# Mutating a nanobody against ribosomal protein eL22

The target was the eukaryotic large ribosomal subunit protein eL22.

Target sequence: MSAAAASTPVAASAAAPKVKTVAPKRIGKVQKKKPQRFIVDCSHPVEDAIIKIAELEKFFHDRIKVEGKINNLGRHIAITTDASKVTVTANDIPLSKRYLKYLTNKFLKKSQLRDYLHVVSTSPTTYELRYFKIAADEEADE

Starting nanobody, numbered sequentially rather than by an antibody scheme: DVQLVESGGGLVQPGGSLRLSCAASESLSSKYILAWYRQGPGEQRELVAVILSKRLQTYADSVKGRFTISRDNAKNMVYLLMSNLRPEDTAVYYCNRTRSDPWGQGTQVTVSS

Predicted structure:
Amino acid sequence: MSAAAASTPVAASAAAPKVKTVAPKRIGKVQKKKPQRFIVDCSHPVEDAIIKIAELEKFFHDRIKVEGKINNLGRHIAITTDASKVTVTANDIPLSKRYLKYLTNKFLKKSQLRDYLHVVSTSPTTYELRYFKIAADEEADE
Amino acid sequence: DVQLVESGGGLVQPGGSLRLSCAASESLSSKYILAWYRQGPGEQRELVAVILSKRLQTYADSVKGRFTISRDNAKNMVYLLMSNLRPEDTAVYYCNRTRSDPWGQGTQVTVSS
């Protein structure tokens, strides 16, 4: 059968053993990510004077670890409040929403509030502190 | 549900003291969050003091250091000890569980010379 003449040259130049280019590793530039922002909404317990929002803010300030160290927030973590909510904003470092739940529960335990309040996720970025409902028939341990 | 009845109000001079009592209609669960509120003439009801346990109480800034809330679950009682009373403490005082309805009749406290 007739051979089709292919003009595809073997690229002998592919074997040009010129400079061994160690391909420069492209140093991945850290892309600026939008800040992650999480909210802990304490409206009910703050209104009932059971929680002072400044105490939760201070607790987060003192306990959030950056690079494995507490009290190392720097420019990475900003903690702000309004009257009843604490907002934690993470710049250029990862911060998990679950980590804030863990810390919020630690705050409730330290404050002896775990019997009265629990942490509920109400949106992808928001937790809310809600009261447990107690049954009318429960007996108190005294 | 549990009903709470206030008593112990009266007329007192500035600088005086008064103890309010709150009797529960049934056993107080240690899990109840109990509070005293007050409502002055033409004002909205405001929180005065909250008690969660014998060691865990909070107070409005306006009364901190002057008022003491306590509870006696064996007697089904909540108390508010008021000291160094001022004319602005004049109000009807209510005892209730936090975020509970209905309200009782309250007890009138009048601080006047």
């Amino acid at each position: 059968m007739s051979a089709a003449a292919a003009s595809t040259p073997v690229a002998a130049s592919a074997a040009a053993p010129k400079v061994k280019t160690v391909a420069p590793k492209r140093i991945g530039k850290v892309q600026k990510k939008k800040p992650q922002r999480f909210i802990v909404d304490c409206s009910h317990p703050v209104e009932d004077a059971i929680i002072k929002i400044a105490e939760l803010e201070k607790f987060f300030h003192d306990r959030i670890k950056v690079e494995g160290k507490i009290n190392n927030l720097g420019r990475h973590i900003a903690i702000t409040t309004d009257a009843s909510k604490v907002t934690v904003t993470a710049n250029d470092i990862p911060l998990s929403k679950r980590y804030l739940k863990y810390l919020t529960n630690k705050f409730l335990k330290k404050s002896q509030l775990r019997d009265y309040l629990h942490v509920v996720s109400t949106s992808p970025t928001t937790y809310e502190l809600r009261y447990f409902k107690i049954a009318a028939d429960e007996e108190a341990d005294e | 549900d549990v009903q709470l009845v206030e008593s112990g109000g009266g007329l007192v001079q500035p600088g005086g003291s008064l103890r309010l009592s709150c009797a529960a209609s049934e056993s107080l669960s240690s899990k109840y969050i109990l509070a005293w509120y007050r409502q002055g003439p033409g004002e909205q009801r405001e929180l005065v003091a909250v008690i969660l346990s014998k060691r865990l109480q909070t107070y409005a800034d306006s009364v901190k250091g002057r008022f003491t809330i306590s509870r006696d679950n064996a007697k089904n009682m909540v108390y508010l000890l008021m000291s160094n009373l001022r004319p602005e403490d004049t109000a009807v005082y209510y005892c209730n569980r936090t975020r509970s309805d209905p309200w009782g009749q309250g007890t009138q406290v009048t601080v006047s010379s």

All structures and binding effects described here were predicted by computation, and none was measured.

## Candidate 1

The Y32→A and Q57→T mutations together enhanced predicted affinity over the starting design. In CDR1, Y32 had rested against target I134, which the alanine only grazed. Position 57, in CDR2, made no lasting contact before or after. Meanwhile, binder V50 gained packing against target I50, so removing the ring may have let the nanobody settle differently, although neither mutation was tested alone. Both were kept, and this design became the incumbent.

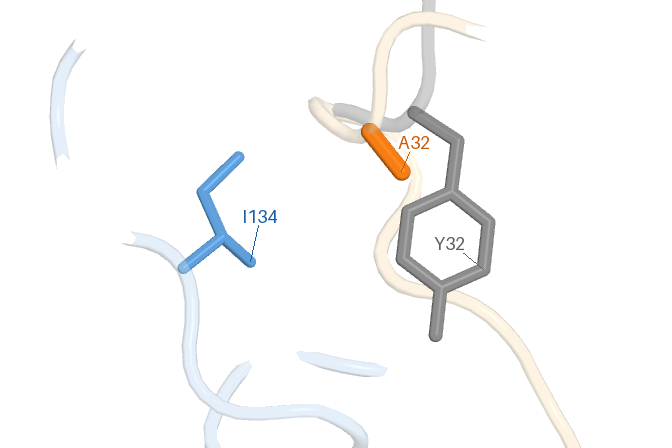
Y32→A beside target I134, with the old side chain in gray, the new one in orange and the target in blue. Dashes in these pictures mark polar contacts in a single prediction; the text counts only contacts that most of the models share.

## Candidate 2

Carrying S30→P, K54→E and T58→S, the nanobody outperformed the incumbent in modelled binding. Only position 58, in CDR2, engaged the target steadily: serine kept the threonine's hydrogen bond to the backbone of target A49 but gave up its packing on that residue. Proline might have stiffened CDR1, and glutamate reversed a charge in CDR2, but the contacts did not explain the gain. All three mutations were carried forward.

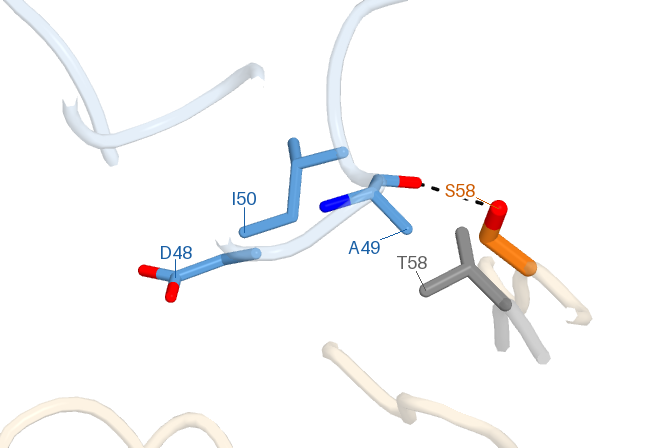
T58→S with target D48, A49 and I50.

## Candidate 3

In this binder, S29→I, R97→K and R99→F sharply reduced predicted binding. No reliable complex emerged, leaving only the old contacts to interpret. R99, in CDR3, had formed salt bridges with target E47 and D48, hydrogen-bonded to the backbone of target H44, and lain against target H44 and Y131. Binder S29 had merely brushed target I134, as R97 had target A136 and D137. Phenylalanine offers neither charge nor a side-chain hydrogen-bond donor, which made position 99 the likeliest cause. The incumbent stayed.

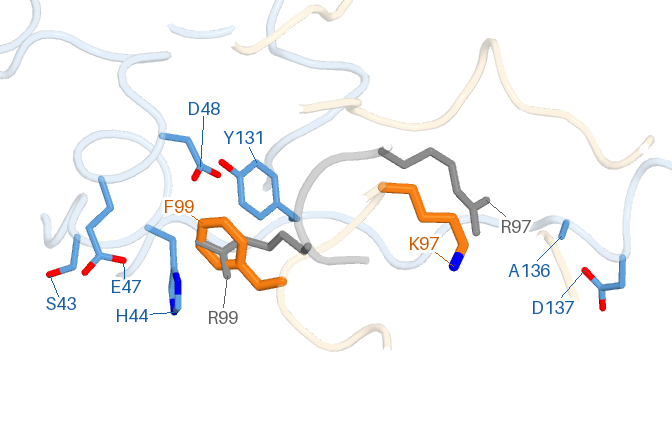
R99→F and R97→K with target residues including H44, E47, D48, Y131, A136 and D137.

## Candidate 4

For computed binding to eL22, K31→N with R99→S was strongly unfavorable. The nanobody again could not be placed with confidence. Its K31 had only skimmed target D115, Y116 and I134, so the larger loss probably lay at position 99, where a short, neutral serine could not replace arginine's salt bridges to the acidic target helix. Neither mutation was kept.

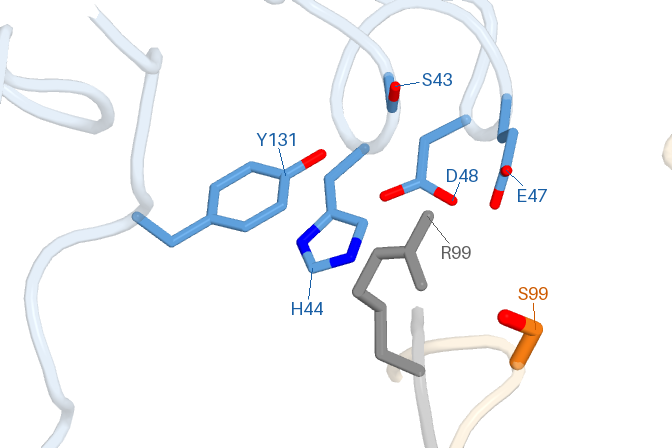
R99→S, laid onto the earlier design's pose, with target S43, H44, E47, D48 and Y131.

## Candidate 5

The S29→W and L52→Y mutations greatly lowered predicted affinity and were discarded. In the incumbent, L52 of CDR2 sat against target I50 and Y116 and made a backbone hydrogen bond to the latter. The variant had no dependable binding mode. Tyrosine may have been too bulky for a site that fitted leucine, though a tryptophan at the edge of the interface could also have interfered.

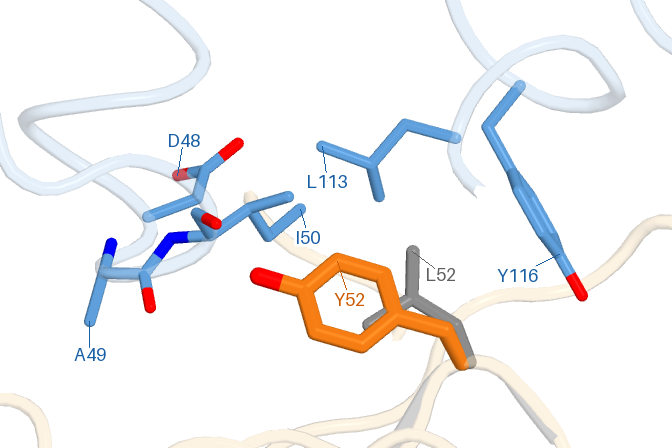
L52→Y, superimposed on the earlier design's pose, with target residues including I50, L113 and Y116.

## Candidate 6

With K31→W and L52→F, the nanobody fell far short of the incumbent in modelled binding. Its placement on the target was uncertain, and both mutations were dropped. Phenylalanine lacks tyrosine's hydroxyl, so if position 52 was responsible both times, the trouble was probably fitting a ring against target I50 and Y116. Once more, however, a tryptophan had replaced a lightly engaged CDR1 residue, which clouded the comparison.

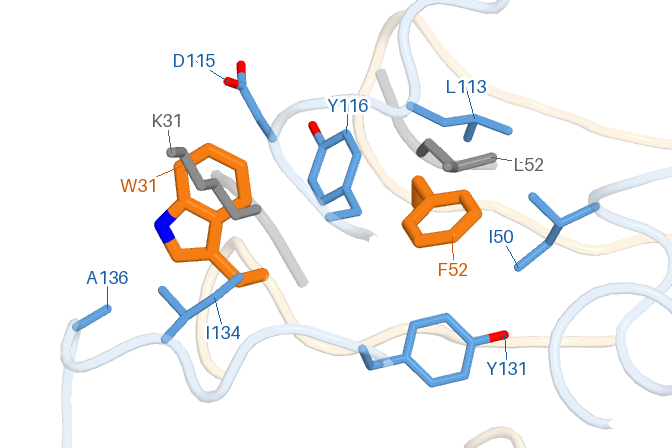
L52→F and K31→W with target residues including I50, D115, Y116 and I134.

## Candidate 7

Introducing S29→H, R97→W and R99→F weakened predicted binding severely, and the incumbent stood. No convincing pose was found. These were the positions mutated in candidate 3, with different residues at the peripheral sites and the same phenylalanine at 99. The shared result suggested that an aromatic ring could not stand in for arginine beside target E47 and D48.

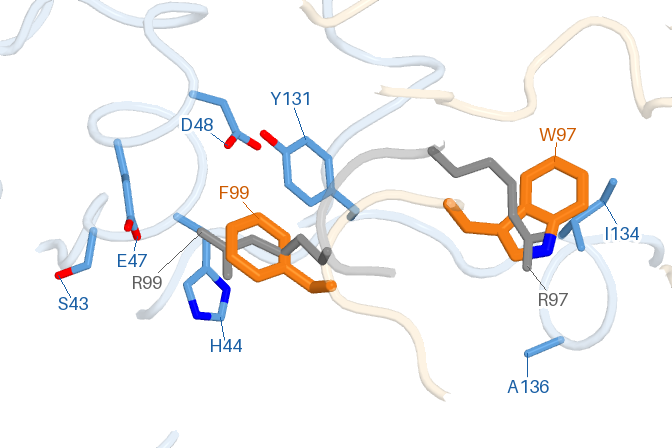
R99→F and R97→W with target residues including H44, E47, D48, Y131 and A136.

## Candidate 8

The computed effect of S58→T with R99→N was highly unfavorable. Here the nanobody adopted a shifted pose. N99 hydrogen-bonded to target E47 but lacked the arginine's salt bridges and packing, while T58 touched target A49 without the backbone hydrogen bond.

The effects spread: binder L47 lost its packing on target A49, L52 its backbone hydrogen bond to target Y116, and L56 its packing on target Q112. New contacts from binder A32 to target I134 and from binder T98 to target Y131 did not compensate. Since threonine at 58 had supported the original pose, losing R99 was the more plausible trigger. The pair was rejected.

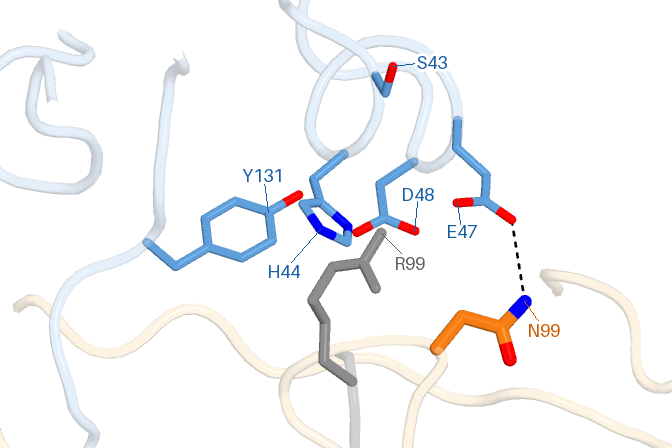
R99→N with target S43, H44, E47, D48 and Y131.

## Candidate 9

The T98→I mutation enhanced predicted affinity for the target. Threonine at this CDR3 position had packed against target D48; isoleucine held that contact and also reached target Y131. The larger, nonpolar side chain probably helped by covering more of a tyrosine already contacted by binder I33 and R99. As the only change, it could be credited with the gain, and it joined the incumbent.

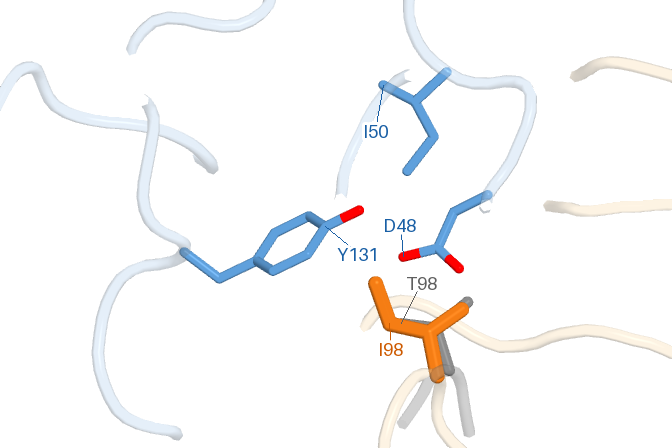
T98→I with target D48, I50 and Y131.

## Candidate 10

The nanobody carrying D101→S roughly matched the incumbent in modelled binding. Neither aspartate nor serine at this CDR3 position made a persistent contact with the target, consistent with the charge mattering little there. D101 was retained.

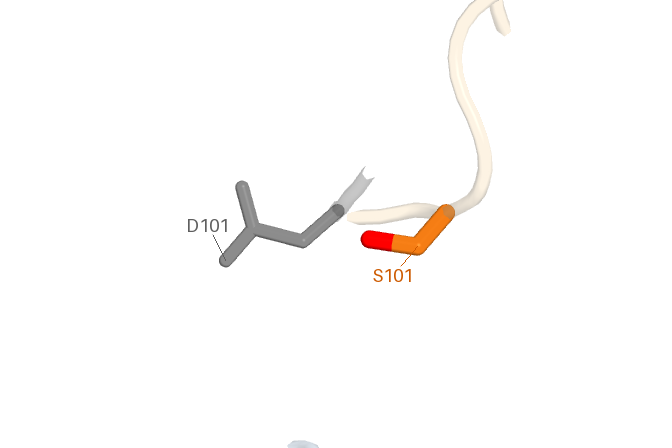
D101→S, with no target residue near enough to be drawn.

## Candidate 11

In CDR2, V50→S, S53→Q and L56→Q together cut predicted binding steeply. Binder V50 had packed against target I50, whereas serine scarcely reached it. Q56 traded leucine's packing on target Q112 for a hydrogen bond to that residue's backbone. Q53 gained packing and a hydrogen bond with target Y116, which S53 had only grazed, and binder I98 picked up target I50.

The new hydrogen bonds apparently did not repay the lost nonpolar contact, perhaps because polar groups must shed water to make them. No single mutation could be blamed, and none was kept.

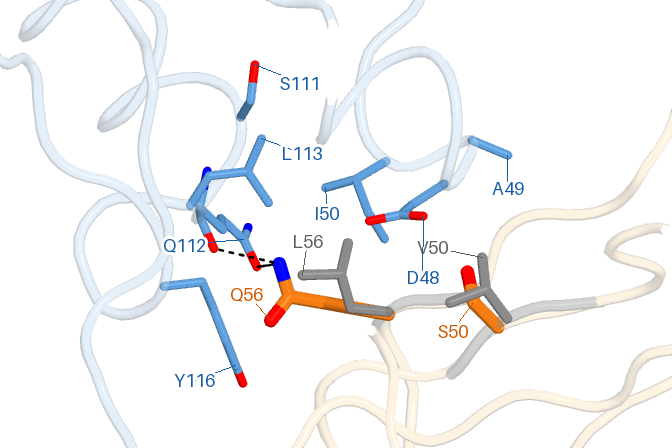
L56→Q and V50→S with target residues including A49, I50, Q112 and Y116.

## Candidate 12

Pairing I33→F with R99→K was very unfavorable for computed binding. There was no trustworthy pose, and the incumbent remained. In CDR1, I33 had nestled against target I50, Y116 and Y131, where phenylalanine may have been too large. Lysine preserved the charge at 99 but lacked arginine's flat guanidinium group, which can donate hydrogen bonds in several directions. Either change could have been responsible, so whether charge alone sufficed was left open.

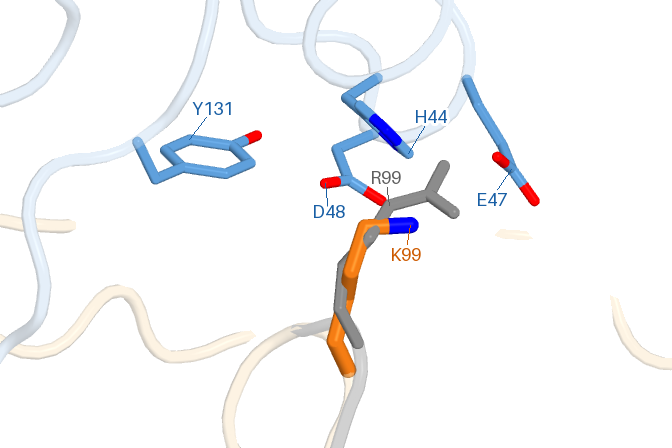
R99→K with target H44, E47, D48 and Y131.

## Candidate 13

The E54→K mutation was essentially neutral with respect to predicted affinity. It restored the starting residue at a CDR2 position where neither side chain held on to the target. This suggested that candidate 2 had owed its gain more to S30→P, T58→S or both than to the charge reversal. The incumbent kept E54.

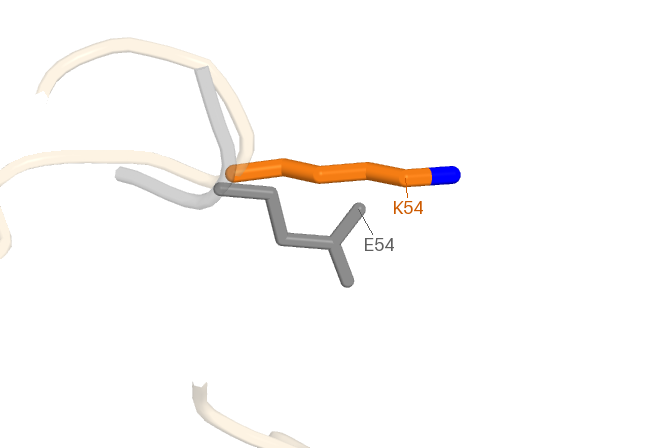
E54→K, with no target residue within drawing range.

## Candidate 14

Bearing I33→M, L52→T and S58→Q, the nanobody underperformed the incumbent in modelled binding by a wide margin. M33 still met target Y116 and Y131, and T52 still met target Y116, but both lost target I50. The backbone hydrogen bond from position 52 also disappeared, and Q58 leaned on target A49 without bonding to its backbone. Framework residue L47 lost its packing on target D48 and A49 as well. A loosened grip along target residues 48 to 50 plausibly explained the result, and all three mutations were set aside.

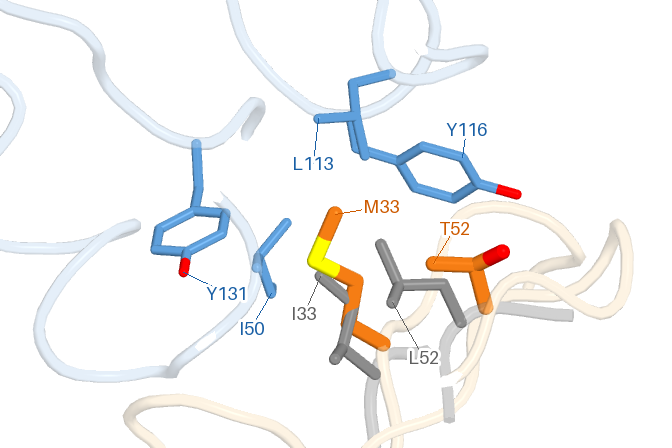
I33→M and L52→T with target I50, L113, Y116 and Y131.

## Candidate 15

In this binder, K31→Y, I33→A and I98→W greatly reduced expected binding. No well-defined complex was obtained. Alanine would have removed much of I33's contact with target I50, Y116 and Y131, while tryptophan may have overfilled I98's place against target D48 and Y131. Binder K31, which by now packed against target D115, was replaced too, so the causes could not be separated. The incumbent was unchanged.

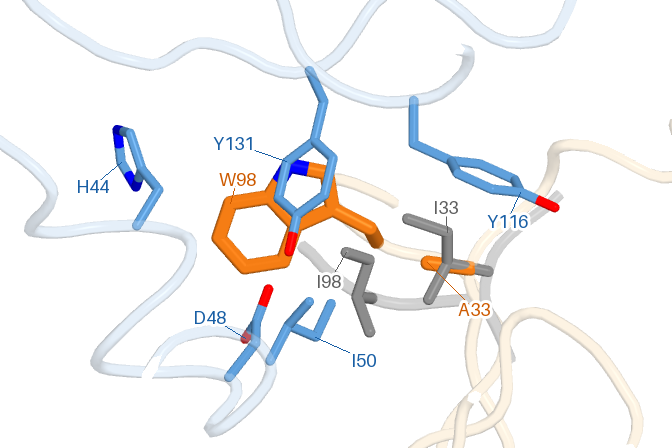
I98→W and I33→A with target H44, D48, I50, Y116 and Y131.

## The final design

The best design was candidate 9, which carried S30→P, Y32→A, K54→E, Q57→T, T58→S and T98→I. Its predicted binding was far better than the starting nanobody's, and its interface was modelled with confidence.

Final sequence: DVQLVESGGGLVQPGGSLRLSCAASESLSPKAILAWYRQGPGEQRELVAVILSERLTSYADSVKGRFTISRDNAKNMVYLLMSNLRPEDTAVYYCNRIRSDPWGQGTQVTVSS

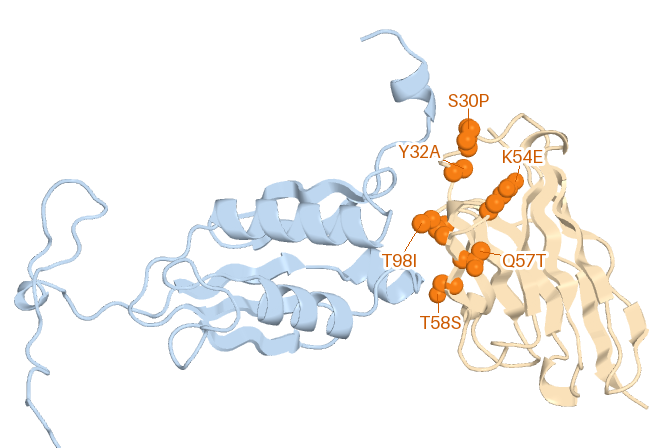
The whole final complex, with the target in pale blue, the binder in pale orange and side chains that differ from the start as orange spheres.

## What eL22 wanted from a binder

The predictions favored arginine at binder position 99, pairing with target E47 and D48 and lying against target H44 and Y131. Every candidate that replaced it fared far worse, although each carried other mutations too. Next door, isoleucine was preferred to threonine at 98, the only gain traced to a single mutation.

They also favored medium-sized aliphatic side chains around target I50, Y116 and Y131, supplied by binder I33, V50 and L52. Flanking these, binder L47 covered target D48 and A49, L56 met target Q112, K31 met target D115, and a small hydroxyl side chain at 58 bonded to the backbone of target A49.

Combinations that put aromatic rings at binder positions 33, 52 or 98, shrank I33, or made V50, L52 or L56 polar were disfavored, even when new hydrogen bonds formed. The charge changes tested alone at 54 and 101, which lacked steady target contacts, made little predicted difference.